# Editing a minibinder against protein N-terminal glutamine amidohydrolase

The target was protein N-terminal glutamine amidohydrolase.

Target sequence: MSNIIPKREKCVYTSCYCEENIWKLCEHVKHTHPEEIDCFYIVFISNKNKTIPIWMQRAADNPNDAVVWDYHVILVQKSTSSSFVYDLDTLLSFPCPFDEYAEKALGQENRFQKKYIRYFRVIPAKIFLETFASDRSHMFSDGEWKMPPPDYPCIKTEECTNNLDDFISMDPRIKHGEVFVLKDFVHHFSSFHS

Starting binder sequence: GLTEDLRIELQHFKRDLRELRNAKSPEEIKKFLKENKERAEEIEKLVDSLLRNEEFRKENPGDIKEYELVREVARELKKQ

Here is the predicted structure of the unmutated complex.
Amino acid sequence: MSNIIPKREKCVYTSCYCEENIWKLCEHVKHTHPEEIDCFYIVFISNKNKTIPIWMQRAADNPNDAVVWDYHVILVQKSTSSSFVYDLDTLLSFPCPFDEYAEKALGQENRFQKKYIRYFRVIPAKIFLETFASDRSHMFSDGEWKMPPPDYPCIKTEECTNNLDDFISMDPRIKHGEVFVLKDFVHHFSSFHS
Amino acid sequence: GLTEDLRIELQHFKRDLRELRNAKSPEEIKKFLKENKERAEEIEKLVDSLLRNEEFRKENPGDIKEYELVREVARELKKQ
Repeated sequence: MSNIIPKREKCVYTSCYCEENIWKLCEHVKHTHPEEIDCFYIVFISNKNKTIPIWMQRAADNPNDAVVWDYHVILVQKSTSSSFVYDLDTLLSFPCPFDEYAEKALGQENRFQKKYIRYFRVIPAKIFLETFASDRSHMFSDGEWKMPPPDYPCIKTEECTNNLDDFISMDPRIKHGEVFVLKDFVHHFSSFHS
Repeated sequence: GLTEDLRIELQHFKRDLRELRNAKSPEEIKKFLKENKERAEEIEKLVDSLLRNEEFRKENPGDIKEYELVREVARELKKQ
């Protein structure tokens, strides 16, 4: 049992702000276990159409139905023996063994229409903490919040107040991190390398 | 049973419908109607077929009212 990440119910969590929830997890690791931060990777899951299906999500009407997100953000702790997924919106365990998450939450894509093919932007946690910024403008329309924002101030850097769209984009020419298709993403983190 | 691809299509349509109910600007409404009109006939036919399938209804009793709503919205989109 790892002490690096808090129990799910103690994590900083704001519904519909998954990128910020994961940022706060990374911040926690940096402050409490800075020697471990290099094992953590943020993963933005999206595609050009903003239509990515993920299973085993609490937001689903029925547990066996996919939720079609515009994007979703998870944290992966990479290990030589086994990797773990931290998805604050999953019905699976927290952490979840990577191979179980890949099998049950991501599935296979061999029969998907092109608009549902998923891409994975994988960013080292240290880089994410140093570069990510959001002014939450994607959640504010016509003088109203789509969902109540986090209580803490917007995440920003000296250079940037909002670059969320760069992280959501799956164009490999856009910084930061690397962009994978499902097969390569699974190969990168899987225990079995199949 | 439904194919995995059709199950995803249905969930995608339901997401877009919920966004339409929450839409606050004429531009958002116009975009939804344009993007979903072509799919509305396919979704209506799928949902109508499922609602007439006894095995599906037996296996999915909690979903029937939502699927009836989805069918009704799809029919209205076709009229526009």

All structures and binding effects described here were computed, not measured.

## Valine in place of Ile8

Relative to the starting design, valine in place of Ile8 made a far poorer predicted binder. Ile8, on the binder's first helix, had nestled among the target's Pro53, Trp55, Phe112 and Tyr116. The mutant could not be placed reliably on the target. Valine is also branched and nonpolar but has one carbon fewer, so it probably left this hydrophobic patch underfilled. The starting design remained the running best.

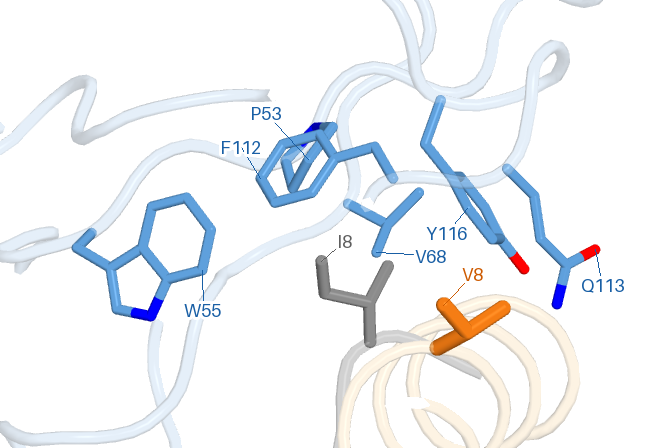
Valine (orange) in place of Ile8 (gray), overlaid on the earlier pose, with target residues including Pro53, Trp55, Phe112 and Tyr116 in blue. Dashes in these pictures mark polar contacts in a single prediction; the text counts only contacts that most of the models share.

## Valine in place of Ser25

With valine in place of Ser25, predicted binding weakened sharply. This binder loop residue had only grazed the target's Asp142, so the contacts did not explain why the mutant lacked a dependable pose. A branched side chain may have suited the loop's shape poorly. Ser25 stayed.

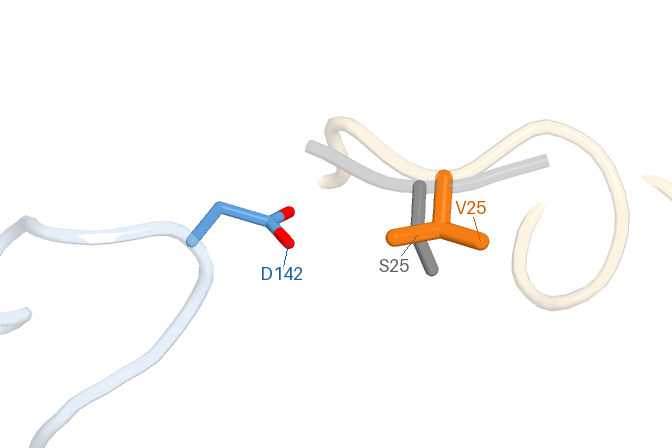
Valine in place of Ser25, overlaid on the earlier pose near the target's Asp142.

## Methionine in place of Asp5 and Arg18, arginine in place of Glu9

Per the model, methionine in place of both Asp5 and Arg18, with arginine in place of Glu9, probably impaired recognition severely. On the first helix, Asp5 and Glu9 had hydrogen-bonded to the target's Gln113, while Glu9 and Arg18 had formed salt bridges with its Lys115 and Asp61, respectively. No convincing complex emerged. Lost polar pairing was a plausible cause, though no single edit could be blamed, and none was kept.

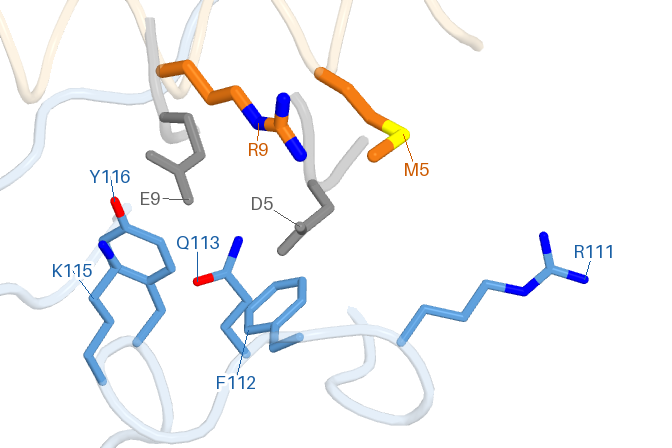
Methionine in place of Asp5 and arginine in place of Glu9, overlaid on the earlier pose by the target's Gln113, Lys115 and Tyr116.

## Arginine in place of Gln11, lysine in place of Arg15, histidine in place of Arg18

Once arginine went in place of Gln11, lysine in place of Arg15 and histidine in place of Arg18, the running best was predicted to be much the better binder. Gln11 had rested against the target's Asp65, Arg15 had hydrogen-bonded to its backbone at Lys50 and Val68, and Arg18 had paired with its Asp61. The mutant's placement was uncertain. These replacements were all polar, but their different lengths and bonding geometries may have spoiled the fit. All were dropped.

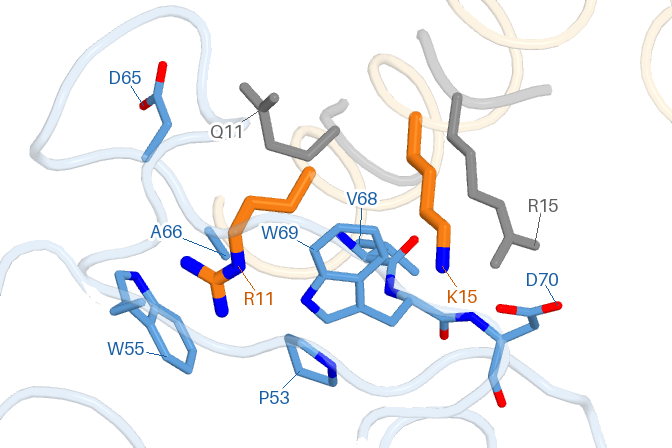
Lysine in place of Arg15 and arginine in place of Gln11, overlaid on the earlier pose near the target's Asp65, Val68 and Asp70.

## Valine in place of Glu4, leucine in place of Arg15, threonine in place of Glu28

Given valine in place of Glu4, leucine in place of Arg15 and threonine in place of Glu28, the binder ended up far weaker in the prediction. Glu4 had leaned on and hydrogen-bonded to the target's Trp55, whereas Glu28, on the second helix, had merely brushed its Ser141. Nonpolar side chains cannot supply the hydrogen bonds of Glu4 or Arg15, which may be why no reliable pose appeared. The starting design was retained.

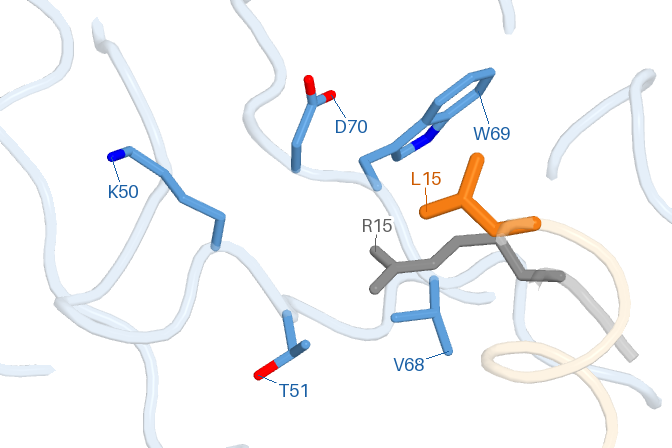
Leucine in place of Arg15, with the target's Lys50, Thr51, Val68, Trp69 and Asp70.

## Leucine in place of Val47

Relative to the running best, leucine in place of Val47 made a better predicted binder. Neither side chain, on the third helix, touched the target consistently. Elsewhere, the binder's Arg15 gained a hydrogen bond to the target's Trp69 backbone, and the binder's Glu42 gained a salt bridge to the target's Lys115. The binder's Glu66 no longer sat near the target's similarly charged Asp61, although its Glu4 lost close contact with the target's Trp55.

Leucine may have adjusted how the helices fitted together, changing the interface indirectly. This mutant became the running best.

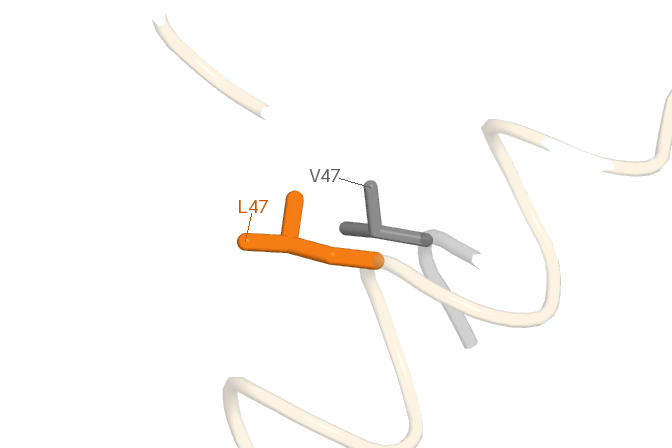
Leucine in place of Val47, with the old binder overlaid on the new pose and no target residue close enough to draw.

## Tryptophan in place of Arg15

With tryptophan in place of Arg15, modelled binding fell steeply. Arginine had lain against the target's Val68 and hydrogen-bonded to its backbone at Lys50, Val68 and Trp69. The mutant had no trustworthy pose. A bulky, rigid indole probably could not reproduce the spread of hydrogen bonds offered by arginine's guanidinium group, and Arg15 stayed.

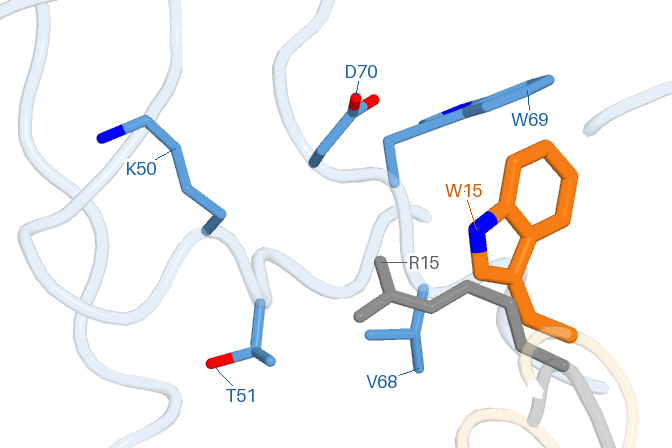
Tryptophan in place of Arg15, with the target's Lys50, Val68 and Trp69.

## Arginine in place of Glu9

Per the model, arginine in place of Glu9 probably did great harm to recognition. In the running best, Glu9 had hydrogen-bonded to the target's Gln113 and Tyr116 and formed a salt bridge with its Lys115. The mutant found no clear seat on the target. Reversing the charge beside that lysine may have caused repulsion, and the longer side chain may also have fitted badly. The edit was discarded.

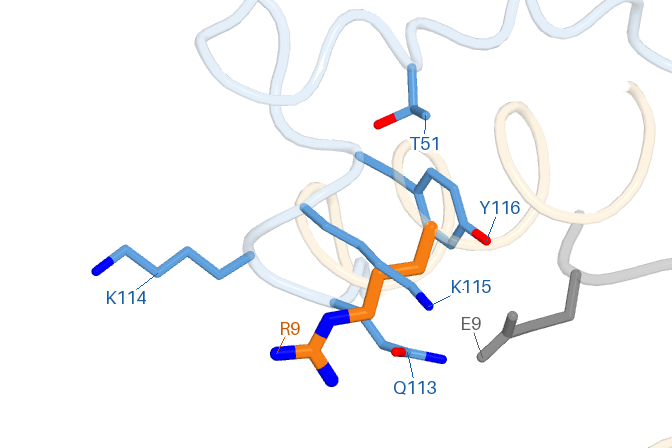
Arginine in place of Glu9, overlaid on the earlier pose beside the target's Gln113, Lys115 and Tyr116.

## Leucine in place of Glu4, glutamine in place of Glu9, tryptophan in place of Arg15

When leucine went in place of Glu4, glutamine in place of Glu9 and tryptophan in place of Arg15, the running best remained by far the better predicted binder. Glu4 had only skimmed the target's Trp55 and Phe112, but the other edits removed the charge facing its Lys115 and the arginine bonded to its backbone. The bound arrangement was left unresolved. Since Trp15 alone had already been very damaging, this mutant revealed little about Leu4 or Gln9.

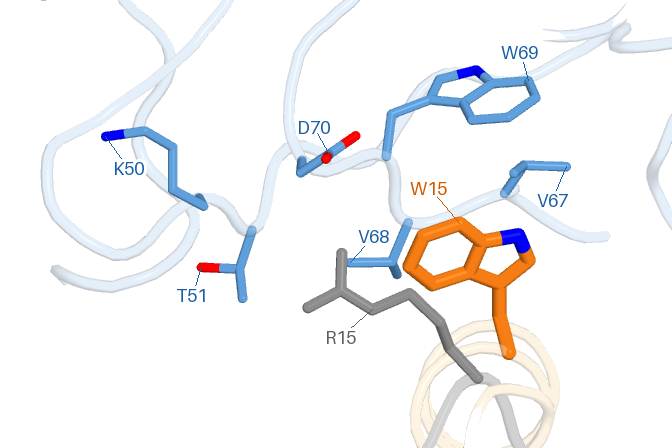
Tryptophan in place of Arg15, overlaid on the earlier pose near the target's Lys50, Val68 and Trp69.

## Asparagine in place of Asp5, arginine in place of Glu19, proline in place of Ala23

Given asparagine in place of Asp5, arginine in place of Glu19 and proline in place of Ala23, the design ended up a far stronger predicted binder. In the running best, Asp5 had made only glancing contact with the target's Arg111, Phe112 and Gln113. Asn5 hydrogen-bonded to that loop's backbone at Arg111 and Gln113 and settled against Phe112. Unlike aspartate, asparagine can donate hydrogen bonds as well as accept them, which suits exposed backbone.

Farther along the first helix, Glu19 had lacked a steady partner, whereas Arg19 formed a salt bridge with the target's Asp70, as the binder's Arg15 now did too. Position 23, in a binder loop, made no lasting contact before or after. The new bonds offered a likely explanation, but no edit was tested alone. All three entered the running best.

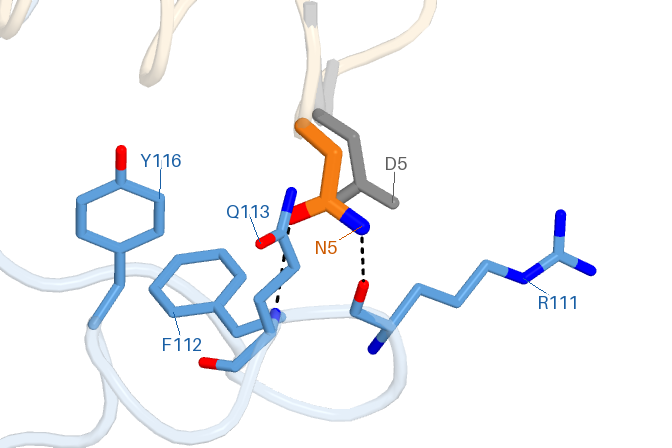
Asparagine in place of Asp5, with the target's Arg111, Phe112, Gln113 and Tyr116.

## Histidine in place of Asn5 and Gln11, serine in place of Arg15

Relative to the running best, histidine in place of both Asn5 and Gln11, with serine in place of Arg15, made a much poorer predicted binder. Asn5 and Arg15 had bonded to separate stretches of target backbone, while Gln11 had touched the target's Asp65. The mutant could not be positioned with confidence. Serine was probably too short to stand in for arginine, though the histidines may have contributed. None was carried forward.

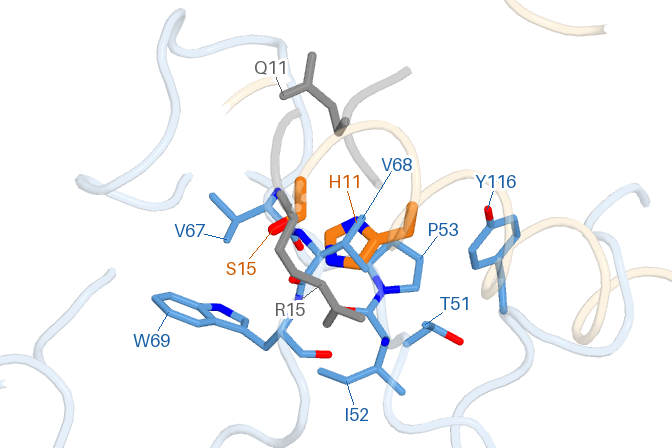
Serine in place of Arg15 and histidine in place of Gln11, overlaid on the earlier pose near the target's Thr51, Pro53 and Val68.

## Histidine in place of Glu9

With histidine in place of Glu9, computed binding weakened greatly. By this stage, Glu9 hydrogen-bonded to the target's Gln113 and lay against its Tyr116, without the earlier salt bridge to its Lys115. Histidine nevertheless gave no credible pose, suggesting that glutamate's shape or hydrogen bonding mattered beyond that bridge. Glu9 was kept.

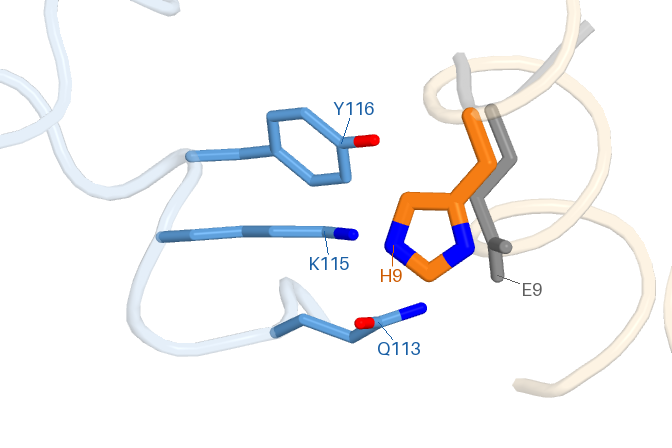
Histidine in place of Glu9, overlaid on the earlier pose beside the target's Gln113, Lys115 and Tyr116.

## Methionine in place of Asn53

Per the model, methionine in place of Asn53 probably left recognition intact. Neither residue in this binder loop engaged the target steadily, so exchanging an amide for a nonpolar chain apparently mattered little. The running best kept Asn53.

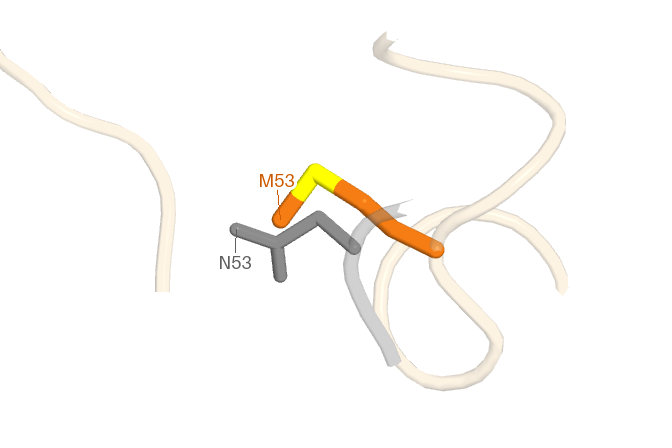
Methionine in place of Asn53, with no target residue near enough to show.

## Lysine in place of Arg15

Once lysine went in place of Arg15, the running best was predicted to remain the far better binder. Arg15 had combined backbone hydrogen bonds to the target's Lys50, Val68 and Trp69 with a salt bridge to its Asp70. Lysine preserved the positive charge, yet yielded no well-defined complex. The site therefore seemed to need arginine's reach and broad, flat array of hydrogen-bond donors.

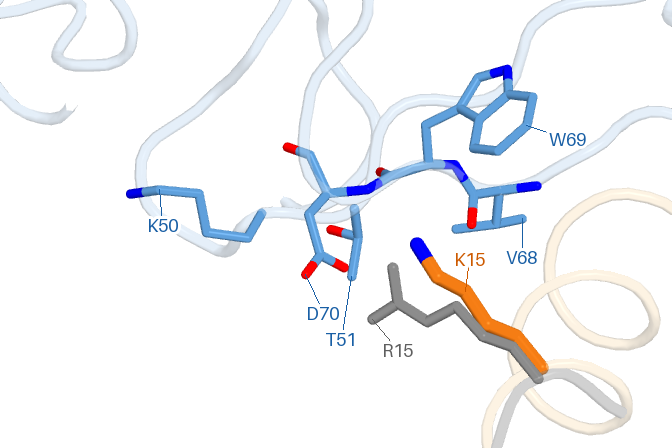
Lysine in place of Arg15, overlaid on the earlier pose by the target's Lys50, Val68, Trp69 and Asp70.

## Phenylalanine in place of Leu10

Given phenylalanine in place of Leu10, the mutant was expected to bind much like the running best. Although on the first helix, neither side chain made sustained contact with the target. The binder's neighbouring Glu9 came to rest against the target's Gln113, without evident benefit. Leu10 stayed.

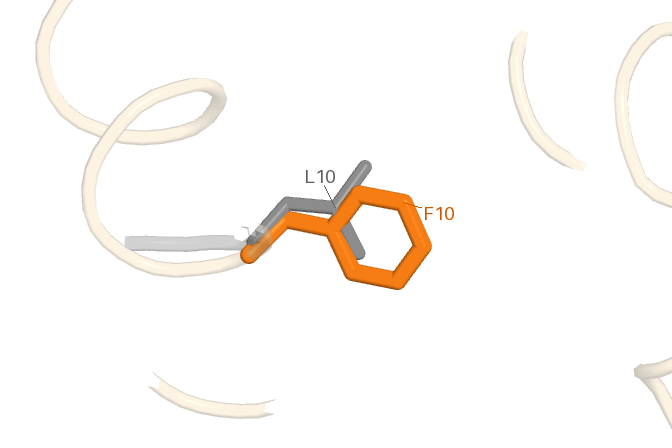
Phenylalanine in place of Leu10, with no target residue close enough to appear.

## Leucine in place of His12

Relative to the running best, leucine in place of His12 made a far poorer predicted binder. From the first helix, both side chains fitted against the target's Thr51, Val68 and Tyr116, but only histidine hydrogen-bonded to that tyrosine. The binder's Asn5 also lost its close contact with the target's Phe112. Nonpolar contact alone apparently could not replace a ring that also made a polar bond, and His12 was retained.

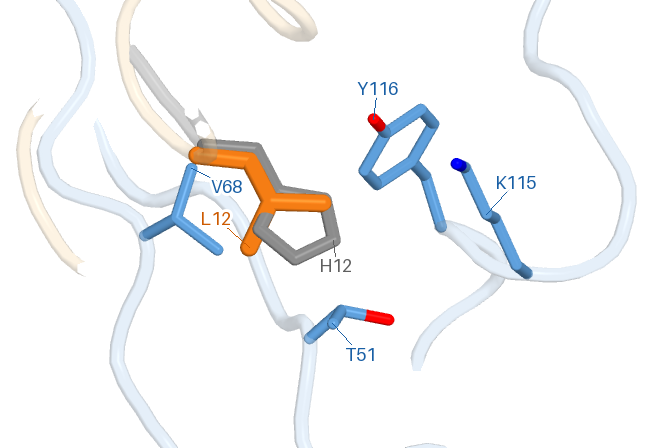
Leucine in place of His12, with the target's Thr51, Val68 and Tyr116.

## Tyrosine in place of Glu4

With tyrosine in place of Glu4, predicted binding held steady. Glu4 had lightly touched the target's Trp55 and Phe112. Tyrosine pressed against that phenylalanine, while the binder's Asn5 ceased to do so, so one contact may simply have replaced another. The edit was not adopted.

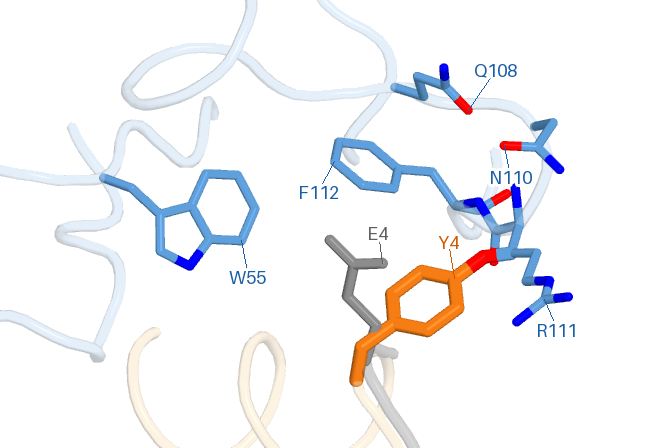
Tyrosine in place of Glu4, near the target's Trp55, Arg111 and Phe112.

## The final design and what the target wants

The best design carried asparagine in place of Asp5, arginine in place of Glu19, proline in place of Ala23 and leucine in place of Val47. It was predicted to bind far better than the start, with a confidently modelled interface.

Final binder sequence: GLTENLRIELQHFKRDLRRLRNPKSPEEIKKFLKENKERAEEIEKLLDSLLRNEEFRKENPGDIKEYELVREVARELKKQ

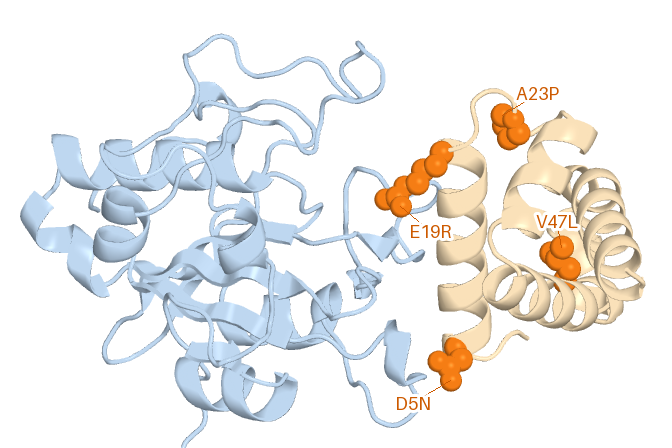
The whole final complex, with the target in pale blue, the binder in pale orange and side chains that differ from the start as orange spheres.

The predictions favored an interface carried mainly by one face of the binder's first helix. At its centre, isoleucine at position 8 filled the hydrophobic patch formed by the target's Pro53, Trp55, Phe112 and Tyr116. Glutamate at 9 and histidine at 12 combined close fit with hydrogen bonds to the target's Gln113 and Tyr116, respectively. Arginine at 15 engaged both the target's backbone and its Asp70.

The predictions also favored, as a set with Pro23, an amide at binder position 5 for the target backbone around Phe112 and arginine at 19 for the target's Asp70. Leucine at 47 appeared to help indirectly. The binder's Gln11 and Lys14 met the target's Asp65 and Asp61, although neither was tested alone.

The predictions argued against shortening the binder's Ile8, putting arginine or histidine in place of Glu9, trading His12 for a purely nonpolar residue, or replacing Arg15, even with lysine. Larger, more hydrophobic side chains at binder positions 4, 10 and 53 brought no predicted gain, while valine in place of Ser25 warned that even a loop with little target contact could be costly to change.